# Side-chain swaps in a nanobody against the HTH-type transcriptional repressor AllR

Target, AllR from Pseudomonadota: MQGDKKSNSPDSKLAKAVKESKAPAISRAAAILRLLGKSDAPLPLQSIARTLDLVPSTCLYVLRALVAEELVAFDADTKRYSLEAGVLSLARNWLRRDQFNDVAQPILDRLSRTYDVTTLGVNMLGLDHMIVVAAAQSNNNFHLSAQIGSRFPALISATGRCIAAFGEYSLDDLQQRFETLRWDEPPTFEQWLEQVEQAKVNGYAIDEGNYISGVTVLSAPVWKTPTKLSHALVAVGLSSAIRRTDVEELKKALVSSAKALTNQLCGKE

Starting nanobody, numbered sequentially along the chain: QVQLQESGGGLVQAGGSLRLSCAVSGITVEVANAYWYRQAPGKQRELVAIIFATGRIQYADSAKGRFTISRDNTKNTVYLQMDNLKPEDTAVYYCNANINNRSYWGQGTQVTVSS

Computed backbone of the complex, before any changes:
């Protein structure tokens, strides 16, 4: 079908990481789990092995170990593999220790109801990725595919400008990663840096159709510790719908909510 | 009409210094982000230094400790002071200014560092 994305696709990057690993069995297991986690449907052995550039017997050996660990489910009738509920067991302690979800959810719910937008809480994994860890969907007909567990490049959209503005990263690191991003309406690096600098002044970042044409995203930073940016609050919707709201009040509410969250997470009274 | 004009390039011995100037007309440099780029033969253009409208400054790793960006708002001019020059610094140096999502480029000035 399409071969033009084969060498630089997310799946191709997983296969490359496995080949370069000093602990290949662990890297193969992780790659399989990530592949199954983003798949819309259960996958057969041959598809998994081909995607990750693994010998089928090696792939099967790792899959059987993952099934024994209750991280992967095997359907004997269809001969297909999917994630098993055991992955929730792994996530439970992380979620319990991360106070962000408990504190953020009521704020996300209120912002979503008040401004009729979808709101997200995201956790940052340095300059590599961000993961949605909390969400409140708007009541309008616009629904994002982004949901809890969704994983995005760290520097994409409005949240990426927020990370660049309020994180302490070198210019070289930012440029290197910026050059790998895919946008519907891409800014130049200079335009992006201007928007990053504006975010420092405003306390929030905005993406108006760059990442997804016709979609507006707002993001404000949240610190879990005084020194390291850890999370963000995100508001998102169709640009036409956002323009019909009181967007200036939404911006202010997002910033004040992010500050309130930071105060709660850092233990400020 | 916006114009950026670089000057101050030339031939210099390794270990020497040069000061590049970027005279700006048509926009006010104080409210723009200003950049110095360089491009060596056969290589891609690379960012060297930024001075933001806010006055905040950033350098590429290759420039830290040796190069200093500055501006003079009364002369509407951006500078790049380059000290302890090395043959690897040989390139055409370009000034860029960015304001209101518009980007403006100079024509470039050649810097050649001999060993």
């Amino acid at each position: 079908m399409q071969g033009d994305k084969k060498s630089n696709s997310p799946d191709s990057k997983l296969a490359k990481a496995v080949k370069e690993s000093k602990a290949p069995a662990i890297s193969r297991a992780a790659a399989i789990l990530r592949l199954l986690g983003k798949s819309d449907a259960p996958l057969p052995l041959q598809s998994i092995a081909r995607t990750l550039d693994l010998v089928p017997s090696t792939c099967l050996y790792v899959l059987r170990a993952l099934v024994a660990e209750e991280l992967v489910a095997f359907d004997a009738d269809t001969k297909r593999y999917s994630l098993e509920a055991g992955v929730l067991s792994l996530a439970r302690n992380w979620l319990r220790r991360d106070q962000f979800n408990d504190v953020a959810q009521p704020i996300l719910d209120r912002l979503s109801r008040t401004y009729d937008v979808t709101t997200l809480g995201v956790n940052m994994l340095g300059l590599d990725h961000m993961i949605v860890v909390a969400a409140a969907q708007s009541n309008n007909n616009f629904h994002l595919s982004a949901q809890i567990g969704s994983r995005f490049p760290a520097l994409i959209s409005a949240t990426g400008r927020c990370i660049a503005a309020f994180g302490e990263y070198s210019l070289d690191d930012l440029q290197q990663r910026f050059e790998t991003l895919r946008w519907d309406e891409p800014p130049t690096f200079e335009q992006w840096l201007e928007q990053v600098e504006q975010a420092k002044v405003n306390g929030y970042a905005i993406d108006e159709g760059n990442y997804i044409s016709g979609v507006t995203v707002l993001s404000a930073p949240v610190w879990k510790t005084p020194t390291k940016l850890s999370h963000a609050l995100v508001a998102v919707g169709l640009s036409s719908a956002i323009r019909r709201t009181d967007v200036e009040e939404l911006k202010k509410a997002l910033v004040s909510s992010a500050k309130a969250l930071t105060n709660q997470l850092c233990g400020k009274e | 009409q916006v114009q950026l004009q670089e000057s101050g390039g030339g031939l210099v011995q390794a270990g020497g210094s040069l000061r590049l100037s970027c005279a700006v007309s048509g926009i006010t440099v104080e409210v723009a982000n200003a950049y110095w780029y360089r491009q060596a033969p056969g290589k891609q253009r690379e960012l060297v230094a930024i001075i933001f409208a806010t006055g905040r400054i950033q350098y590429a790793d290759s420039a830290k400790g040796r190069f200093t960006i500055s501006r003079d708002n009364t002369k509407n001019t951006v500078y790049l002071q380059m000290d302890n020059l090395k043959p690897e610094d040989t390139a055409v140096y370009y000034c860029n200014a960015n304001i209101n999502n518009r980007s403006y480029w100079g024509q470039g000035t050649q810097v050649t560092v001999s060993s």

All structures and outcomes here are computed rather than measured, with each effect judged by comparing predicted interfaces.

## Round 1: F52L+I99L

F52L+I99L ranks lower than the starting design, which remains the reference. The binder's Phe52, in CDR2, rests against AllR's Glu197, while Ile99 in CDR3 only grazes AllR's Glu194. The variant has no reliable pose, so its contacts are unknown. Losing the broad aromatic face is a plausible cost, but the swaps cannot be separated.

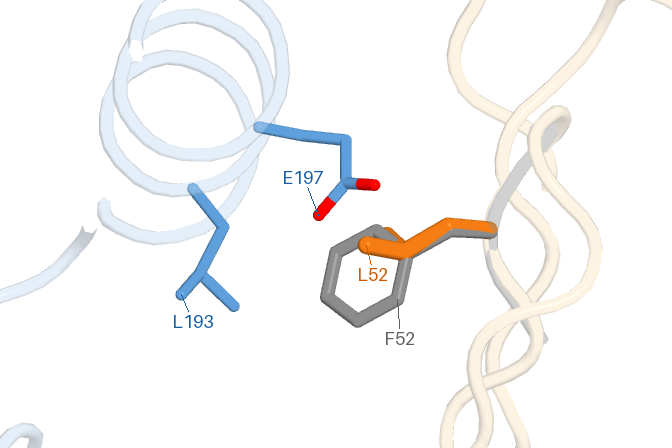
F52L overlaid on the earlier pose near AllR's Leu193 and Glu197, with the old side chain gray, the new one orange and target residues blue. Here and below, any dashes link polar atoms that lie close in one sampled model; the text follows the consensus of the predictions, so the two can differ.

## Round 2: R56K+N101K

With R56K+N101K, the nanobody is predicted to bind worse. In the reference, CDR2's Arg56 forms a salt bridge with AllR's Glu197, and the backbone of CDR3's Asn101 hydrogen-bonds to AllR's Gln191 and Glu194. The variant cannot be placed with confidence. Lysine keeps the charge at 56 but lacks arginine's flat, forked hydrogen-bonding group, which may matter.

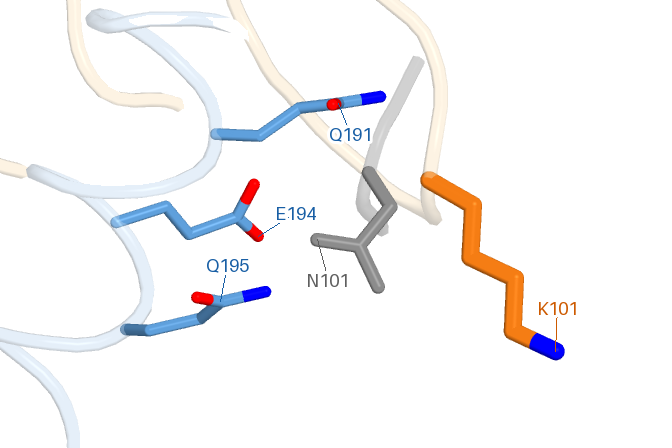
N101K overlaid on the earlier pose, beside AllR's Gln191, Glu194 and Gln195.

## Round 3: T54D+N101D

T54D+N101D ranks below the reference. CDR2's Thr54 hydrogen-bonds to AllR's Glu197, and Asn101 lies by AllR's Glu194, so both swaps put a negative charge near an acidic helix. Repulsion is a reasonable inference, though there is no dependable pose to confirm it.

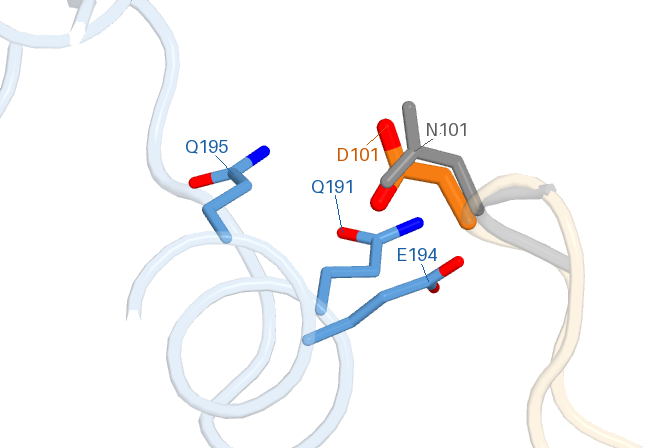
N101D overlaid on the earlier pose, with AllR's Gln191, Glu194 and Gln195.

## Round 4: Q58V+N101L

The pair Q58V+N101L is predicted to bind worse. CDR2's Gln58 leans on AllR's Leu171, which a short, branched valine may struggle to reach. Leucine at 101 brings a nonpolar group into polar surroundings. The variant's placement is uncertain, and either swap could be responsible.

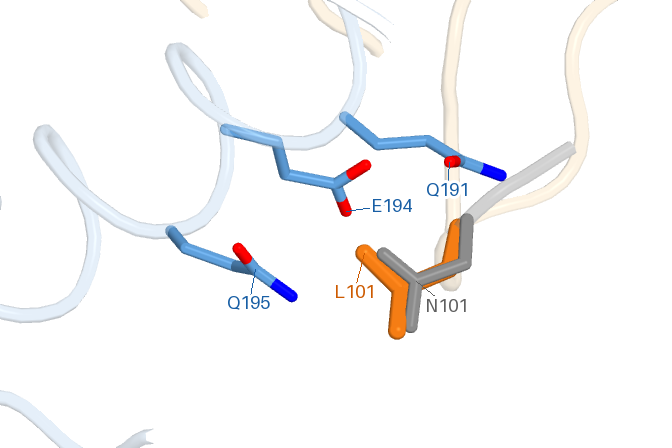
N101L with AllR's Gln191, Glu194 and Gln195.

## Round 5: E30A+Q58M

E30A+Q58M ranks far higher and becomes the reference. Position 30, in CDR1, has no stable contact with AllR before or after. Met58 touches AllR's Leu171 as glutamine did, but its flexible, nonpolar chain should suit a leucine better than an amide does. Removing Glu30 also takes away a negative charge from a binder facing an acidic site, so neither swap can claim the gain alone.

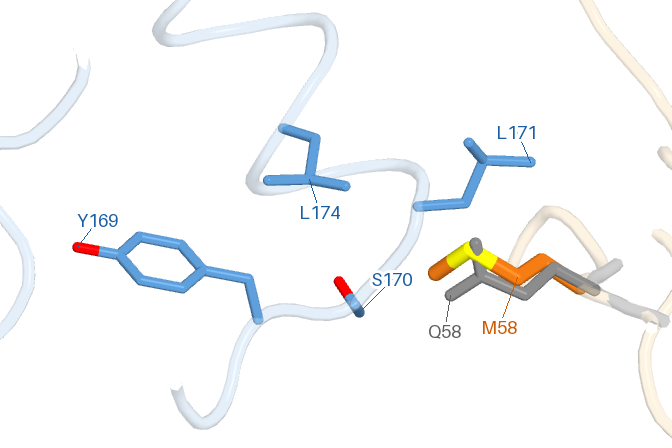
Q58M among AllR's Tyr169, Ser170, Leu171 and Leu174.

## Round 6: Y35R+R56Q

Y35R+R56Q is predicted to bind far worse than this reference. CDR1's Tyr35 lies against AllR's Glu190 and hydrogen-bonds to its backbone, while Arg56 pairs with AllR's Glu197 and touches Lys200. No credible pose emerges. The swaps remove an aromatic ring and the charge behind a salt bridge, and a new arginine elsewhere evidently does not compensate.

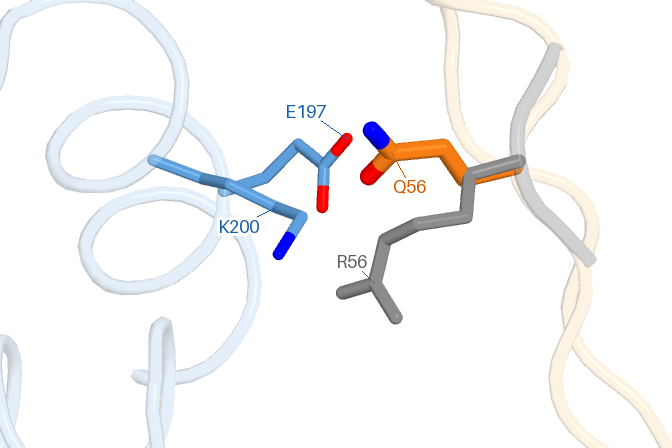
R56Q overlaid on the earlier pose, next to AllR's Glu197 and Lys200.

## Round 7: I50W+Y59A

I50W+Y59A, both in CDR2, ranks far lower. Ile50 sits against AllR's Leu171, and Tyr59 only brushes AllR's Leu171 and Asp172. Tryptophan may be too bulky here, or losing Tyr59 may unsettle the nanobody itself. The pose is too uncertain to tell.

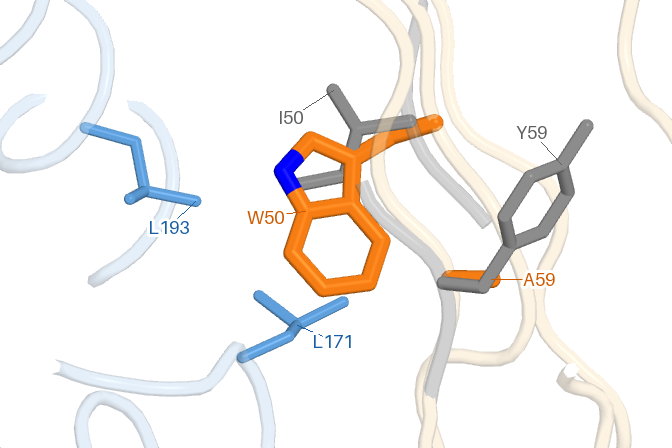
I50W+Y59A overlaid on the earlier pose, with AllR's Leu171 and Leu193.

## Round 8: F52M+N98D

After F52M+N98D, the design is predicted to bind far worse. In the reference, Phe52 covers AllR's Glu197 and CDR3's Asn98 touches AllR's Glu190. Aspartate would set one acid against another, while methionine gives up the rigid ring. Both explanations are tentative, since the variant has no trustworthy pose.

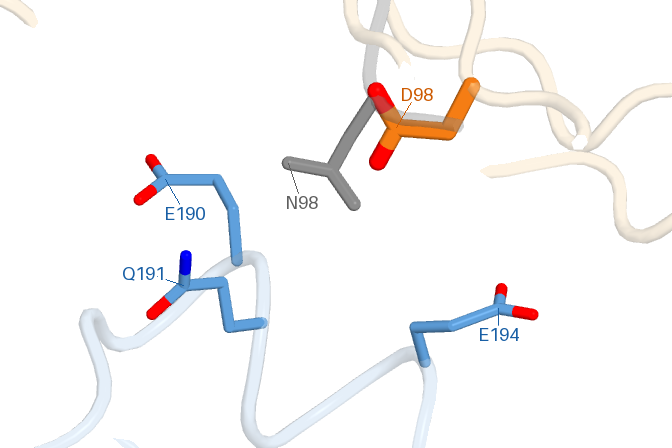
N98D beside AllR's Glu190, Gln191 and Glu194.

## Round 9: T54L+N98I

T54L+N98I falls far below the reference in rank. Thr54's hydrogen bond and packing with AllR's Glu197 disappear, leaving Leu54 in faint contact with AllR's Val201. Ile98 still touches AllR's Glu190, but its side chain offers no hydrogen bond. The pair seems to strip polar partners from glutamates that need them.

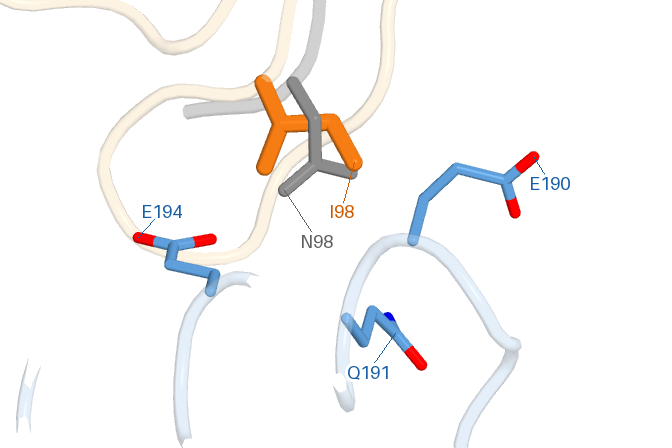
N98I with AllR's Glu190, Gln191 and Glu194.

## Round 10: V31D+Y35F

V31D+Y35F, both in CDR1, is predicted to bind better and takes over as the reference. Neither residue at 31 makes a lasting target contact. Phe35 gives up tyrosine's hydrogen bond to the backbone of AllR's Glu190, keeps the packing there and also meets AllR's Leu193. The hydroxyl therefore looks dispensable, and the added nonpolar contact may help, though Asp31 could contribute indirectly.

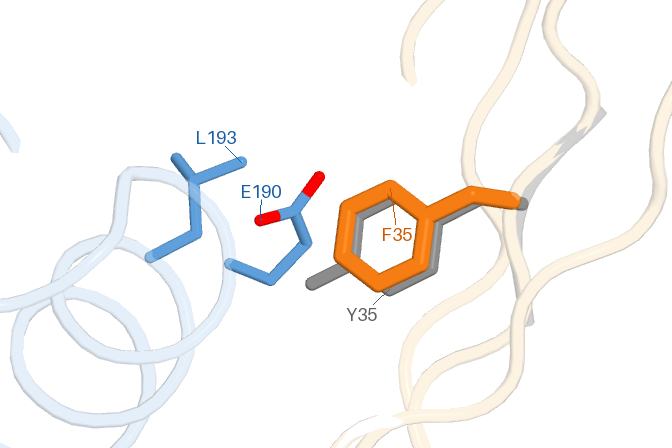
Y35F next to AllR's Glu190 and Leu193.

## Round 11: I50L+N98R

I50L+N98R ranks higher and is carried forward as the reference. Leu50 keeps isoleucine's contact with AllR's Leu171. Arg98 touches AllR's Glu190 as asparagine did, and extends to Glu194 to form a salt bridge. A long, positive side chain suits these glutamates, although its effect is not isolated from that of Leu50.

Other contacts shift too. The binder's Asn33 gains a hydrogen bond to AllR's Glu194, and its Tyr37 and Arg56 gain packing on AllR's Glu190 and Glu197, respectively. Its Phe35, Leu47 and Met58 lose touch with AllR's Leu193, Phe189 and Leu174, in that order.

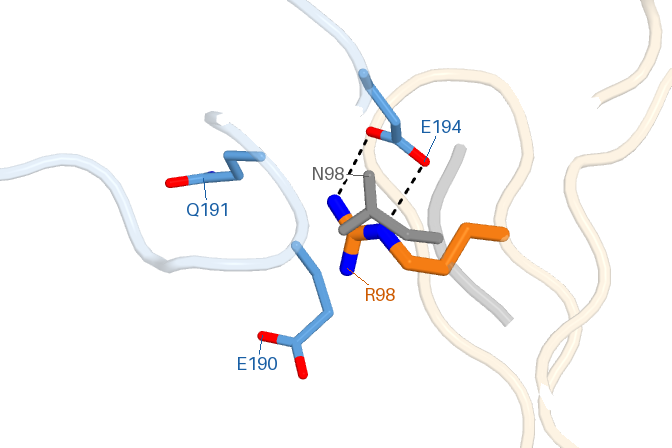
N98R with AllR's Glu190, Gln191 and Glu194.

## Round 12: F52E+N101A

For F52E+N101A, the prediction is worse binding. In the reference, Phe52 lies across AllR's Leu193 and Glu197, and Asn101 hydrogen-bonds to AllR's Gln191. The variant docks differently: Glu52 touches AllR's His143 and hydrogen-bonds to its backbone, while Ala101 meets AllR's Phe152. An acid facing Glu197 may disfavor the original pose, as may the loss of asparagine's amide.

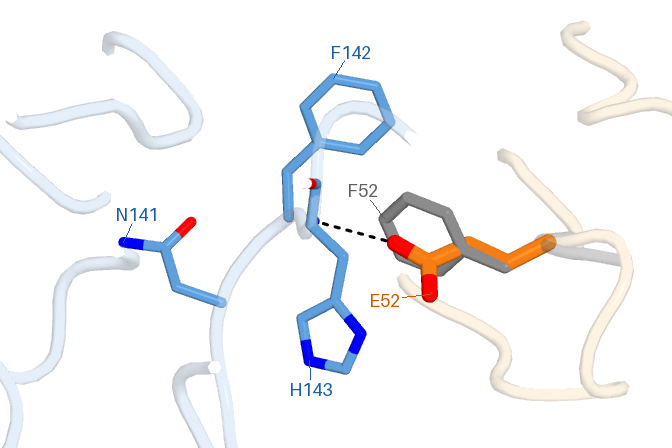
F52E with the old binder overlaid on the new pose, near AllR's Asn141, Phe142 and His143.

## Round 13: F52L+R98S

F52L+R98S ranks far lower. Leu52 still touches AllR's Glu197 but misses Leu193, and short Ser98 hardly reaches AllR's Glu190 and Glu194, losing the salt bridge. The binder's Asn33 also loses its hydrogen bond, and Arg56 loses its bridge to AllR's Glu197 and sits near the like-charged Lys200. Phe35 and Leu47 regain their contacts with AllR's Leu193 and Phe189, but these apparently cannot replace the polar network.

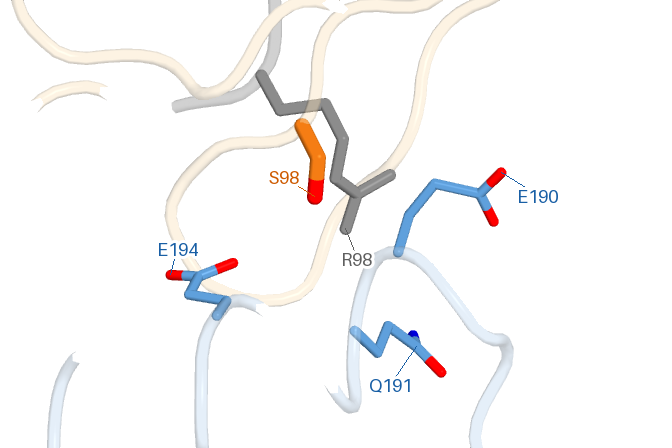
R98S beside AllR's Glu190, Gln191 and Glu194.

## Round 14: M58W+R98K

M58W+R98K is predicted to bind far worse. Tryptophan may crowd the spot where Met58 meets AllR's Leu171. Lysine preserves the charge at 98 but may not reproduce arginine's reach to AllR's Glu194. With no reliable pose, the blame cannot be divided.

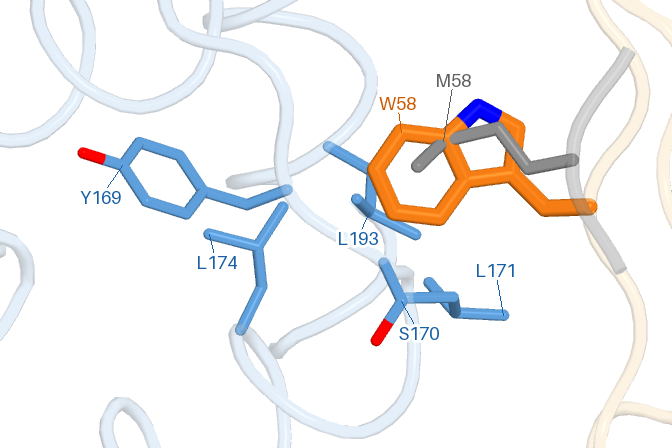
M58W among AllR's Tyr169, Ser170, Leu171, Leu174 and Leu193.

## Round 15: F52H+Y59W

With F52H+Y59W, the design ranks far lower. Histidine offers a smaller, more polar ring where Phe52 covers AllR's Leu193 and Glu197. Tryptophan adds bulk where Tyr59 only skims AllR's Leu171 and Asp172. The variant's placement is unresolved, so contacts cannot establish the cause.

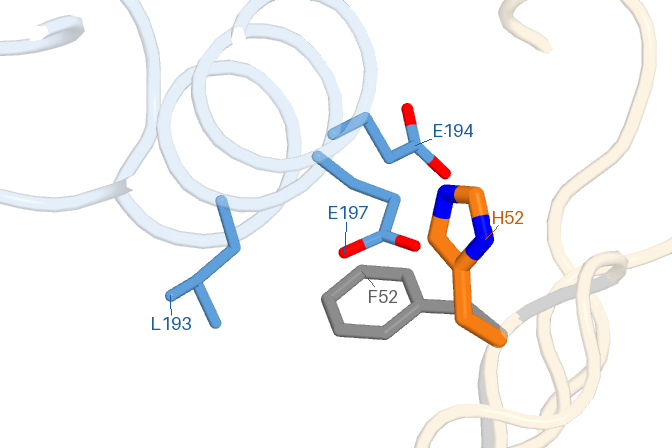
F52H overlaid on the earlier pose, with AllR's Leu193, Glu194 and Glu197.

## The resulting design

The best design is the reference from round 11, carrying E30A+V31D+Y35F+I50L+Q58M+N98R. It ranks far higher than the start and has a confidently predicted interface.

Final sequence: QVQLQESGGGLVQAGGSLRLSCAVSGITVADANAFWYRQAPGKQRELVALIFATGRIMYADSAKGRFTISRDNTKNTVYLQMDNLKPEDTAVYYCNARINNRSYWGQGTQVTVSS

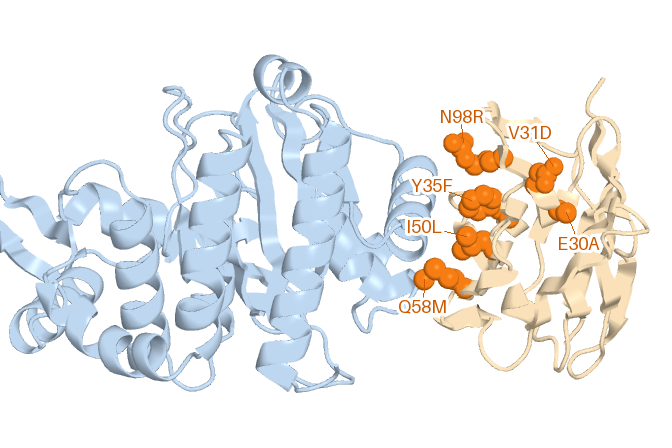
The final complex, with AllR pale blue, the nanobody pale orange and side chains that differ from the start as orange spheres.

## What AllR wants from a binder

The predictions favor polar and positive partners along AllR's acidic helix. The binder's Arg98 and Asn33 engage Glu194, Arg56 and Thr54 engage Glu197, framework Tyr37 hydrogen-bonds to Glu190, and Asn101 to Gln191. Aromatic rings complete this face, with Phe35 against Glu190 and Phe52 across Leu193 and Glu197.

Around AllR's Leu171, the predictions favor medium-sized nonpolar side chains: the binder's Leu47, Leu50 and Met58. Nearby, framework Asp61 makes a backbone hydrogen bond with AllR's Asp172 despite their like charges, and no swap tests it.

The changes to avoid, by these predictions, are acids at binder positions 52, 54, 98 or 101, tryptophan at 50 or 58, and lysine in place of either interface arginine. Every variant replacing Phe52, Thr54, Arg56, Tyr59 or Asn101 ranks lower. All swaps come in pairs, however, so these preferences remain inferences about individual positions.